A methionine in a helical stretch of polyphosphate kinase from Roseovarius is the residue to get to know first, because the starting nanobody surrounds it with side chains from both its framework and CDR2. Nothing here comes from a binding experiment: every structure and every outcome is a prediction.

The target, possibly just one domain of the enzyme: MWRCLTFLCGLIVAPAAQAHPHVFVDVTLTLETDAEGRVDGVEVTWVYDPLFTMLVLSDRGLDSDADLSLTDDEKAALLGFDLQDWPEGFDGALFAYDEDGAVTLGPAEALSVGMRDGALVTRHRRPVAALEIGAGEVLRLEPYDPYYYAALSLVQMDGLPEGCAARIVPPDKEAADARVAEMGNSDDEMFFEEAKVGVHYAFSAEVTCVGS

The starting nanobody: DVQLVESGGGLVQAGGSLRVSCAASGRTDGIEVMGWFRQAPGKEREFVAAIIVSSDTTYYADSVKGRFTISRDSAKNTVYLQMNSLKPEDTAVYYCAALRNLDPDTVDFASYKEYWGQGTQVTVSS

Predicted starting complex, target first:
Amino acid sequence: MWRCLTFLCGLIVAPAAQAHPHVFVDVTLTLETDAEGRVDGVEVTWVYDPLFTMLVLSDRGLDSDADLSLTDDEKAALLGFDLQDWPEGFDGALFAYDEDGAVTLGPAEALSVGMRDGALVTRHRRPVAALEIGAGEVLRLEPYDPYYYAALSLVQMDGLPEGCAARIVPPDKEAADARVAEMGNSDDEMFFEEAKVGVHYAFSAEVTCVGS
Amino acid sequence: DVQLVESGGGLVQAGGSLRVSCAASGRTDGIEVMGWFRQAPGKEREFVAAIIVSSDTTYYADSVKGRFTISRDSAKNTVYLQMNSLKPEDTAVYYCAALRNLDPDTVDFASYKEYWGQGTQVTVSS
């Protein structure tokens, strides 16, 4: 009998089809453009929840005076820690699409690590082959963890090319929960991994540009 | 497999004190962080205080520093939040939380599990 029972006090559980993330991450995406105004990269900012932040600091022997700040040496030691050993299909928890289908994001390049209001904040860059967003076209960016161990929330879009706008579309969490429940209950965490339910909880950014 | 039970909430006058507690039971091996969050009506849940199990290192949100103290009884897997100089804006449901690391040799989101209690109401009257 699987762990979804831990959300319900002392009972035969309701179907364990409701996903429960392990970690919470706020995301900002910042578009980068070349001299011709084409998108050639995405900077990704991850802001980790307080429990995960404190665990990372503790596990690595950082912030020994417990003031939720990092020295320059501690930042250097931590740079890129969240960009290693990604599980298959995680792909940096960022998926991009244009009119032709999936847009390939290049390897992550670590930019910075820091703290903001007690939260661990990391930034990295994903290169993109230079991409022009034509009139009537949409570039779609979806930050999510396919396995839904991390619940990613897109809170801001920055760096839009001139003449472009972004619309952030939050998931309908109630509809997502209902859909997962309809997939058949499992008492096994391996079922949730196989079902790849995270897409149902994804935020989506729709980037459009006026006539070019 | 981990159960968190809060107790000690109630009604208190502004400027008063209250102590809440959280007992962890079940499969408590691998719990590395325990802490308190709170949620006022119509607001997002916010961090209050946390303690690292291995070192007893404590962390506090700025809004409660100097007024609240978190502590732990390691023999009972219990954490306490002593709340002094209470203000009406401290009124909220207080949730206990724990982070368990199932595989300490990795930084893999599947290796961590957050557990939450059902909450205890704290009401501070003016």

Numbering is sequential along each chain, with no antibody scheme applied. The methionine is target M54, which forms a greasy surface with P50, L51, F52 and L55. CDR3 reaches beyond it to the target's H22 and an aromatic patch including Y48, F90 and Y149. Each candidate makes substitutions in the reference, meaning the best nanobody so far.

V33R/A50V/T57S/V107N, spread over all three CDRs, is predicted to be very damaging. In the reference, V33 rests on target L51 and L55, A50 on M54, T57 on A66 and V107 on F81. The candidate cannot be placed reliably, so there are no new contacts to compare. A charged arginine against two leucines is a plausible problem, though it is not tested alone.

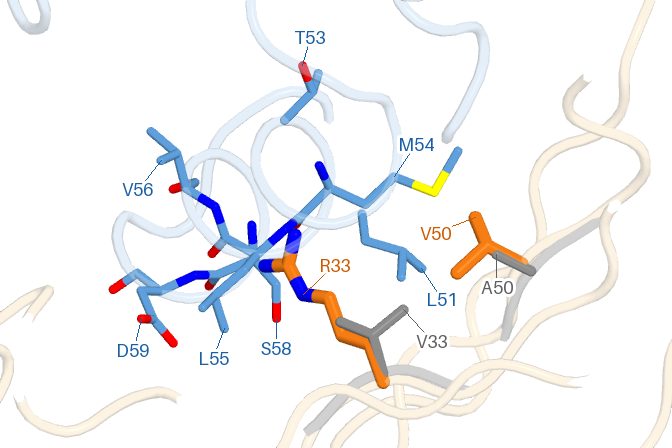
V33R and A50V laid onto the earlier pose near target L51, M54 and L55, with old side chains gray, new ones orange and target residues blue. Here and below, any dashes link polar atoms that lie close in one sampled model; the text counts only contacts that most of the models share.

T57K/N101F, in CDR2 and CDR3, is superior by the score. Like the threonine, K57 touches target A66, but its longer reach adds hydrogen bonds to the backbone of L62 and D63. N101 only grazed target D59, and F101 finds no steady partner. The pose shifts, bringing binder V107 onto target W86 and F90, and F109 onto W46. The lysine looks the likelier contributor, but that is an inference. This becomes the reference.

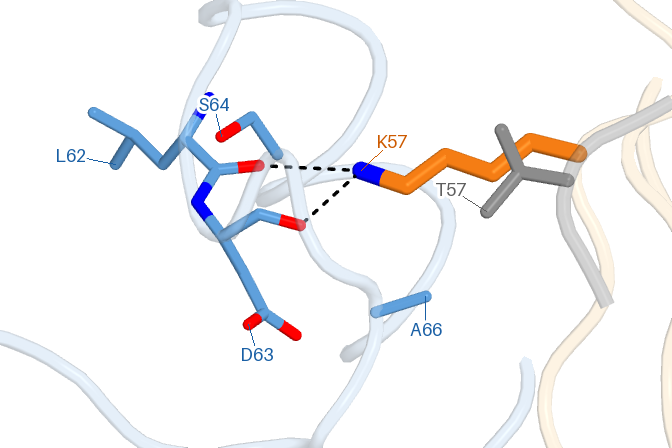
T57K beside target L62, D63, S64 and A66.

With Y59K/V107G, again in CDR2 and CDR3, the modelled interaction gets much weaker. The tyrosine covered target M54, A66 and L68, whereas lysine keeps only M54. Glycine gives up the valine's contacts with target W86 and F90. Shedding nonpolar contact in both loops may be too costly in this setting, and the pose moves.

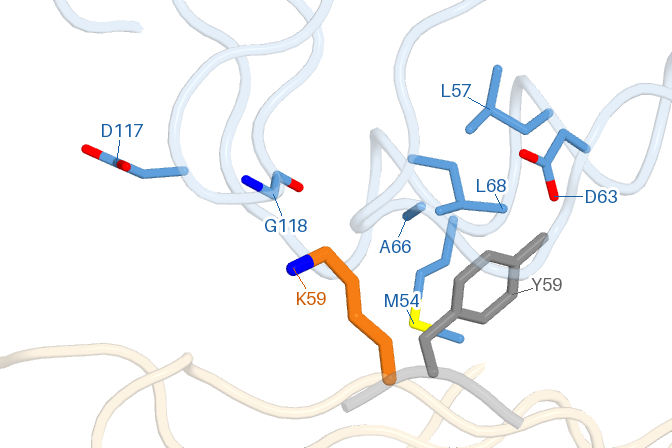
Y59K with target M54, A66 and L68.

The CDR3 pair F109Y/E114I is expected to hurt badly. F109 was nestled among target V23, V25, W46, Y48, F52 and A150, but in the shifted pose the tyrosine merely brushes P87. I114 meets target L51 and removes a negative charge near D49, yet loses the main-chain hydrogen bond with H22. The vacated aromatic patch is the likely cost, though the hydroxyl cannot be blamed separately.

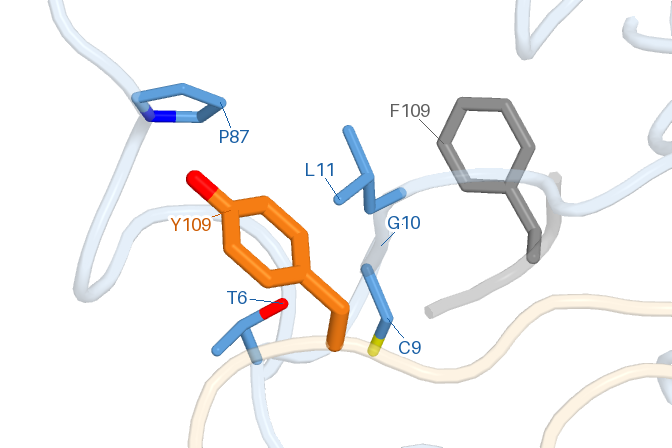
F109Y, with the old binder laid onto the new pose, near target C9, L11 and P87.

S55L/T106R/F109V/K113E, one substitution in CDR2 and the rest in CDR3, is far inferior by the score. Binder position 55 skims target S58 either way. R106 loses the threonine's contact with target Y149, and E113 stays on H22 but drops the lysine's hydrogen bond to the A19 backbone. V109 reaches only target V23 and F52, suggesting that valine is too small to replace the ring.

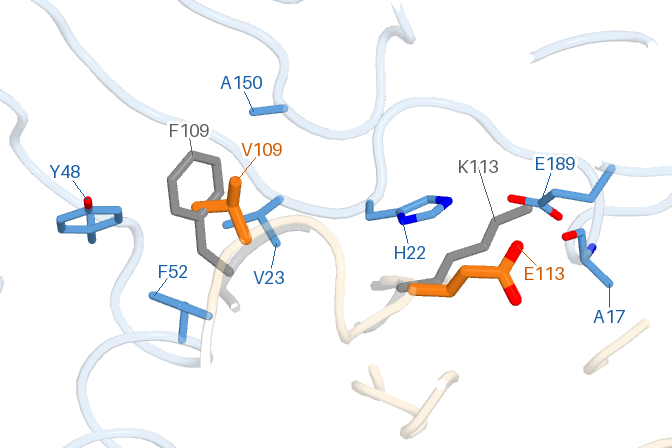
F109V and K113E among target H22, V23, Y48 and F52.

Y112H/E114I, late in CDR3, is predicted to be strongly damaging. H112 keeps the backbone hydrogen bond to target H22 and the contact with L55, but loses the tyrosine's contact with F52. I114 lies against target H22 and L51 without the glutamate's main-chain bond. The pose also shifts, taking binder V33 off target L55, so the penalty may reflect a looser fit overall.

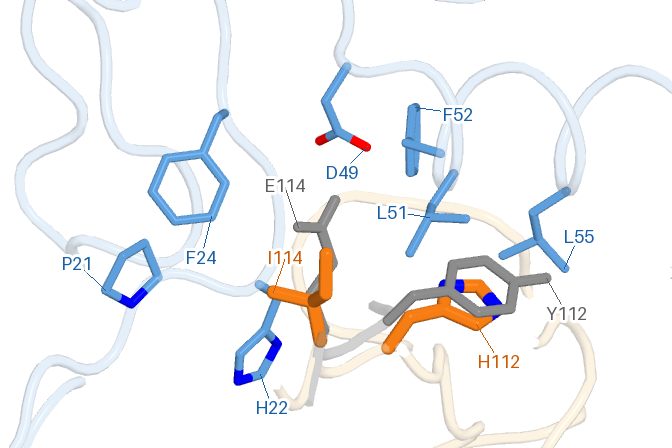
Y112H and E114I near target H22, L51, F52 and L55.

The modelled interaction weakens sharply with K57H/T106D, in CDR2 and CDR3. Histidine still touches target A66 but lacks the lysine's hydrogen bonds to L62 and D63, while D106 leaves target Y149 and finds nothing lasting. Either loss could matter, as could binder V107 slipping off target W86 and F90.

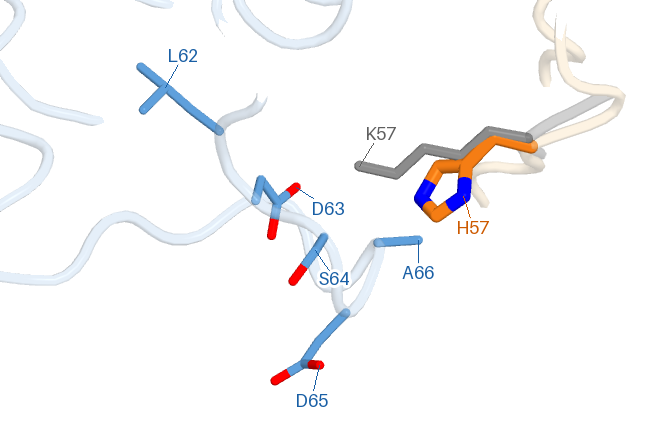
K57H beside target L62, D63 and A66.

E32F/Y59F, in CDR1 and CDR2, is expected to hurt a great deal. E32 lay on target L55, uncomfortably near the like charge of D59, and binder Y59 covered target M54, A66 and L68. Phenylalanine seems reasonable at both, yet no dependable pose emerges, and the old contacts do not explain why.

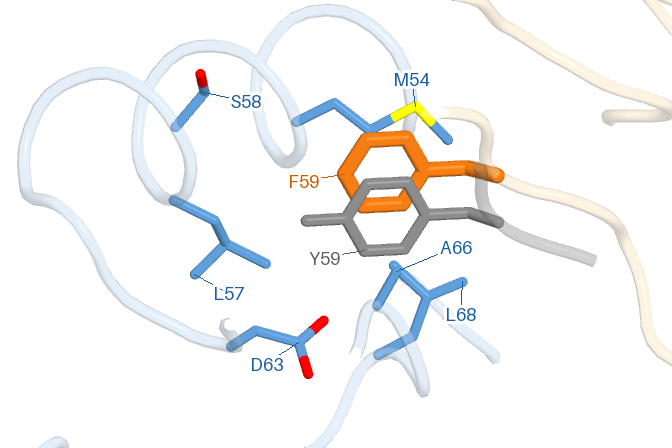
Y59F with target M54, A66 and L68.

Y59W/Y112I/K113L/E114N, in CDR2 and CDR3, is inferior by the score. W59 keeps target M54 and L68, exchanging A66 for a hydrogen bond to D63. I112 preserves the tyrosine's contacts, and N114 bonds to the target H22 backbone through its side chain. L113 cannot make the lysine's bond to target A19, and the shifted pose moves V107 off W86 and F90. These losses apparently outweigh the gains.

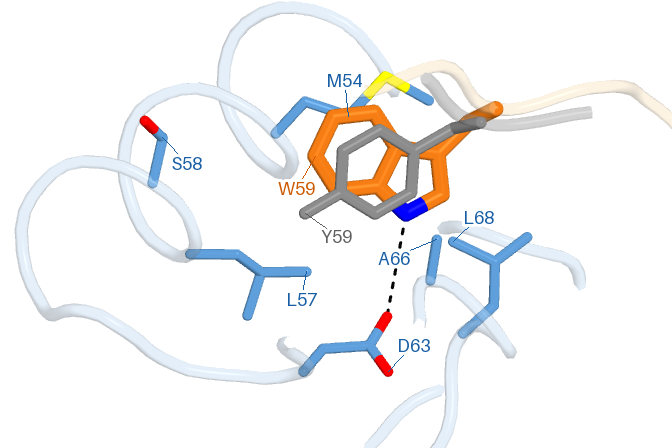
Y59W among target M54, D63, A66 and L68.

Y59K/D108S/A110R/E114I, in the same two loops, is predicted to be advantageous. A110 touched target Y149 and had a backbone bond to H22. R110 lies along P87 and Y149, bonds to Y149 through its backbone and forms a salt bridge with D145. K59 retains only target M54, S108 loses the aspartate's glancing contacts, and I114 keeps a backbone bond to H22 as the pose shifts. Every substitution here makes the binder more positive, which may suit this acidic target. Y59K and E114I both appeared in poor candidates, so context evidently matters. All four enter the reference.

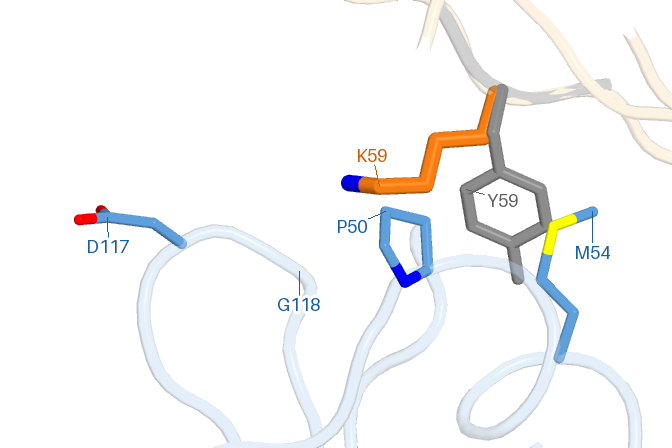
Y59K, with the old binder laid onto the new pose, near target P50, M54 and D117.

I52N/L99E, in CDR2 and CDR3, is expected to hurt severely. I52 sat on target M54 and S58, and L99 on L51 and L55. No convincing pose is found for the candidate. Most likely, an amide and a carboxylate are poor replacements against this greasy surface, since both would have to give up water.

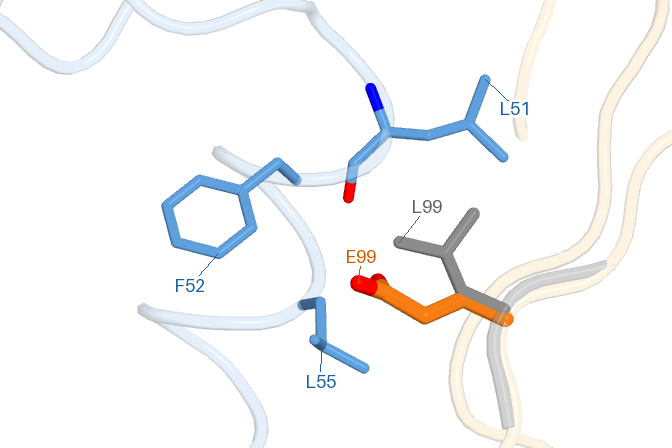
L99E laid onto the earlier pose, facing target L51, F52 and L55.

I51L/F109Y, in CDR2 and CDR3, is predicted to be tolerated, with no real change. Binder position 51 hardly reaches target M54 in either form. Y109 keeps target F52 and trades D82 and F90 for Y149, including a backbone hydrogen bond. In this pose, then, the patch appears to accept either ring. The reference stays.

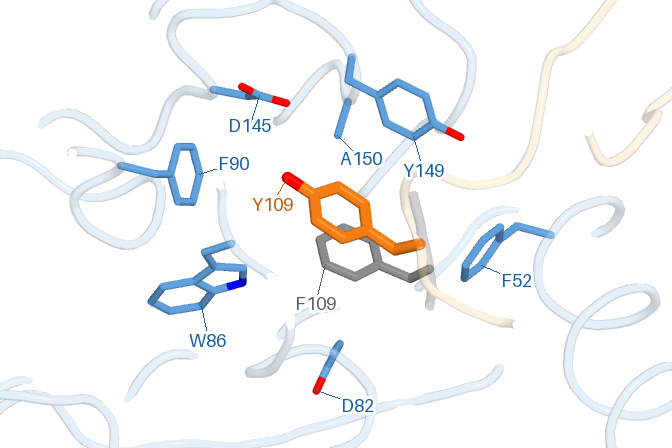
F109Y among target F52, D82, F90 and Y149.

V107D/R110Y, both in CDR3, leaves the modelled interaction about as strong as before. V107 was only skirting target D59 and R60, and aspartate makes no steady contact. Y110 loses the salt bridge to target D145 but keeps P87 and Y149 and adds F90. Ring packing may compensate for the lost charge pair. Neither substitution is kept.

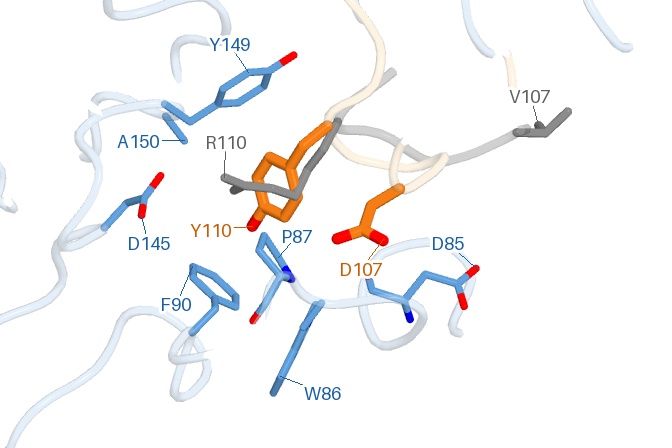
R110Y and V107D near target P87, F90, D145 and Y149.

The CDR3 set A97V/F109L/R110N/I114Y is far inferior by the score. V97 gains firmer contact with target L51, and Y114 adds hydrogen bonds to D49 and the F52 backbone in place of the isoleucine's bond to H22. L109 stays in the aromatic patch but leaves target F52. N110 keeps P87 and bonds to the D85 backbone, abandoning Y149 and D145. The new contacts seemingly cannot repay those losses.

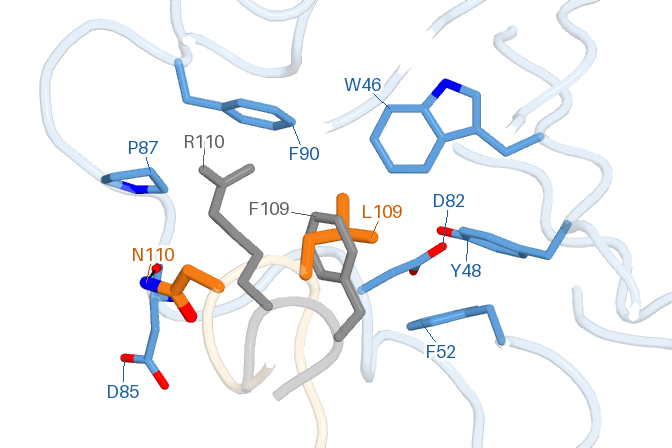
F109L and R110N among target Y48, F52, D85, P87 and F90.

V107G/Y112H, also in CDR3, is expected to help. The valine made only marginal contact, as does glycine, so there is little left to lose there. H112 keeps target F52, L55 and the backbone bond to Y149, gives up V23, and adds side-chain hydrogen bonds to Y149 and the H22 backbone. Binder S111 also gains a backbone bond to target Y149. Both substitutions fared badly on the earlier reference with other partners, so the benefit probably depends on the reshaped loop. Both are kept.

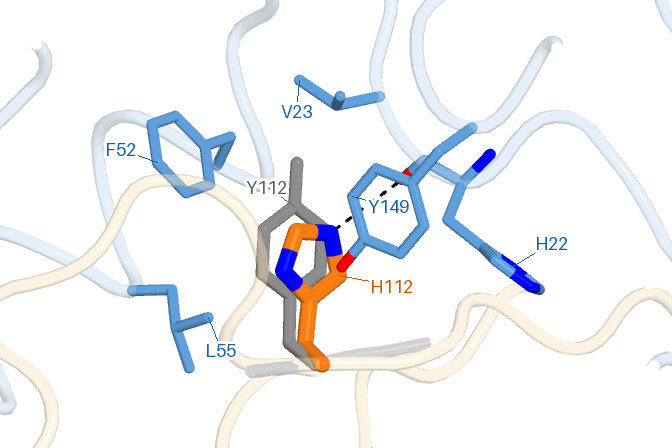
Y112H with target H22, F52, L55 and Y149.

That candidate is the best overall, far superior to the start by the score and with a confidently modelled interface. It carries T57K/Y59K/N101F/V107G/D108S/A110R/Y112H/E114I: DVQLVESGGGLVQAGGSLRVSCAASGRTDGIEVMGWFRQAPGKEREFVAAIIVSSDKTKYADSVKGRFTISRDSAKNTVYLQMNSLKPEDTAVYYCAALRFLDPDTGSFRSHKIYWGQGTQVTVSS

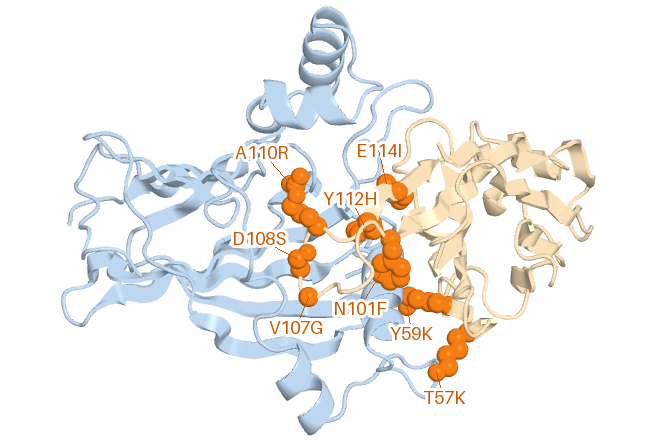
The final complex, with the target pale blue, the binder pale orange and side chains that differ from the start as orange spheres.

The predictions favor nonpolar cover for target L51, M54 and L55, supplied by binder V33, A50, I52 and L99, with F101 joining at L55. They also favor an aromatic ring at binder 109 in the patch around target Y48, F90 and Y149. Position 110 suits a large side chain lying along target P87 and Y149, either tyrosine or an arginine that pairs with D145 and, in the final model, E193. Binder 111 to 114 should supply hydrogen bonds to target Y149 and H22, with histidine fitting at 112 in the final loop. Lysine at 57 accompanies an early gain but has no steady contact in the final model.

The things to avoid, on these predictions, are polar or charged replacements at binder 33, 52 and 99, aliphatic ones at 109, and a short side chain at 110 that leaves target Y149. No substitution is tested alone, so treat these as tendencies: Y59K/V107G and Y112H/E114I are each predicted to be very damaging on an earlier reference, yet all four sit in the best design.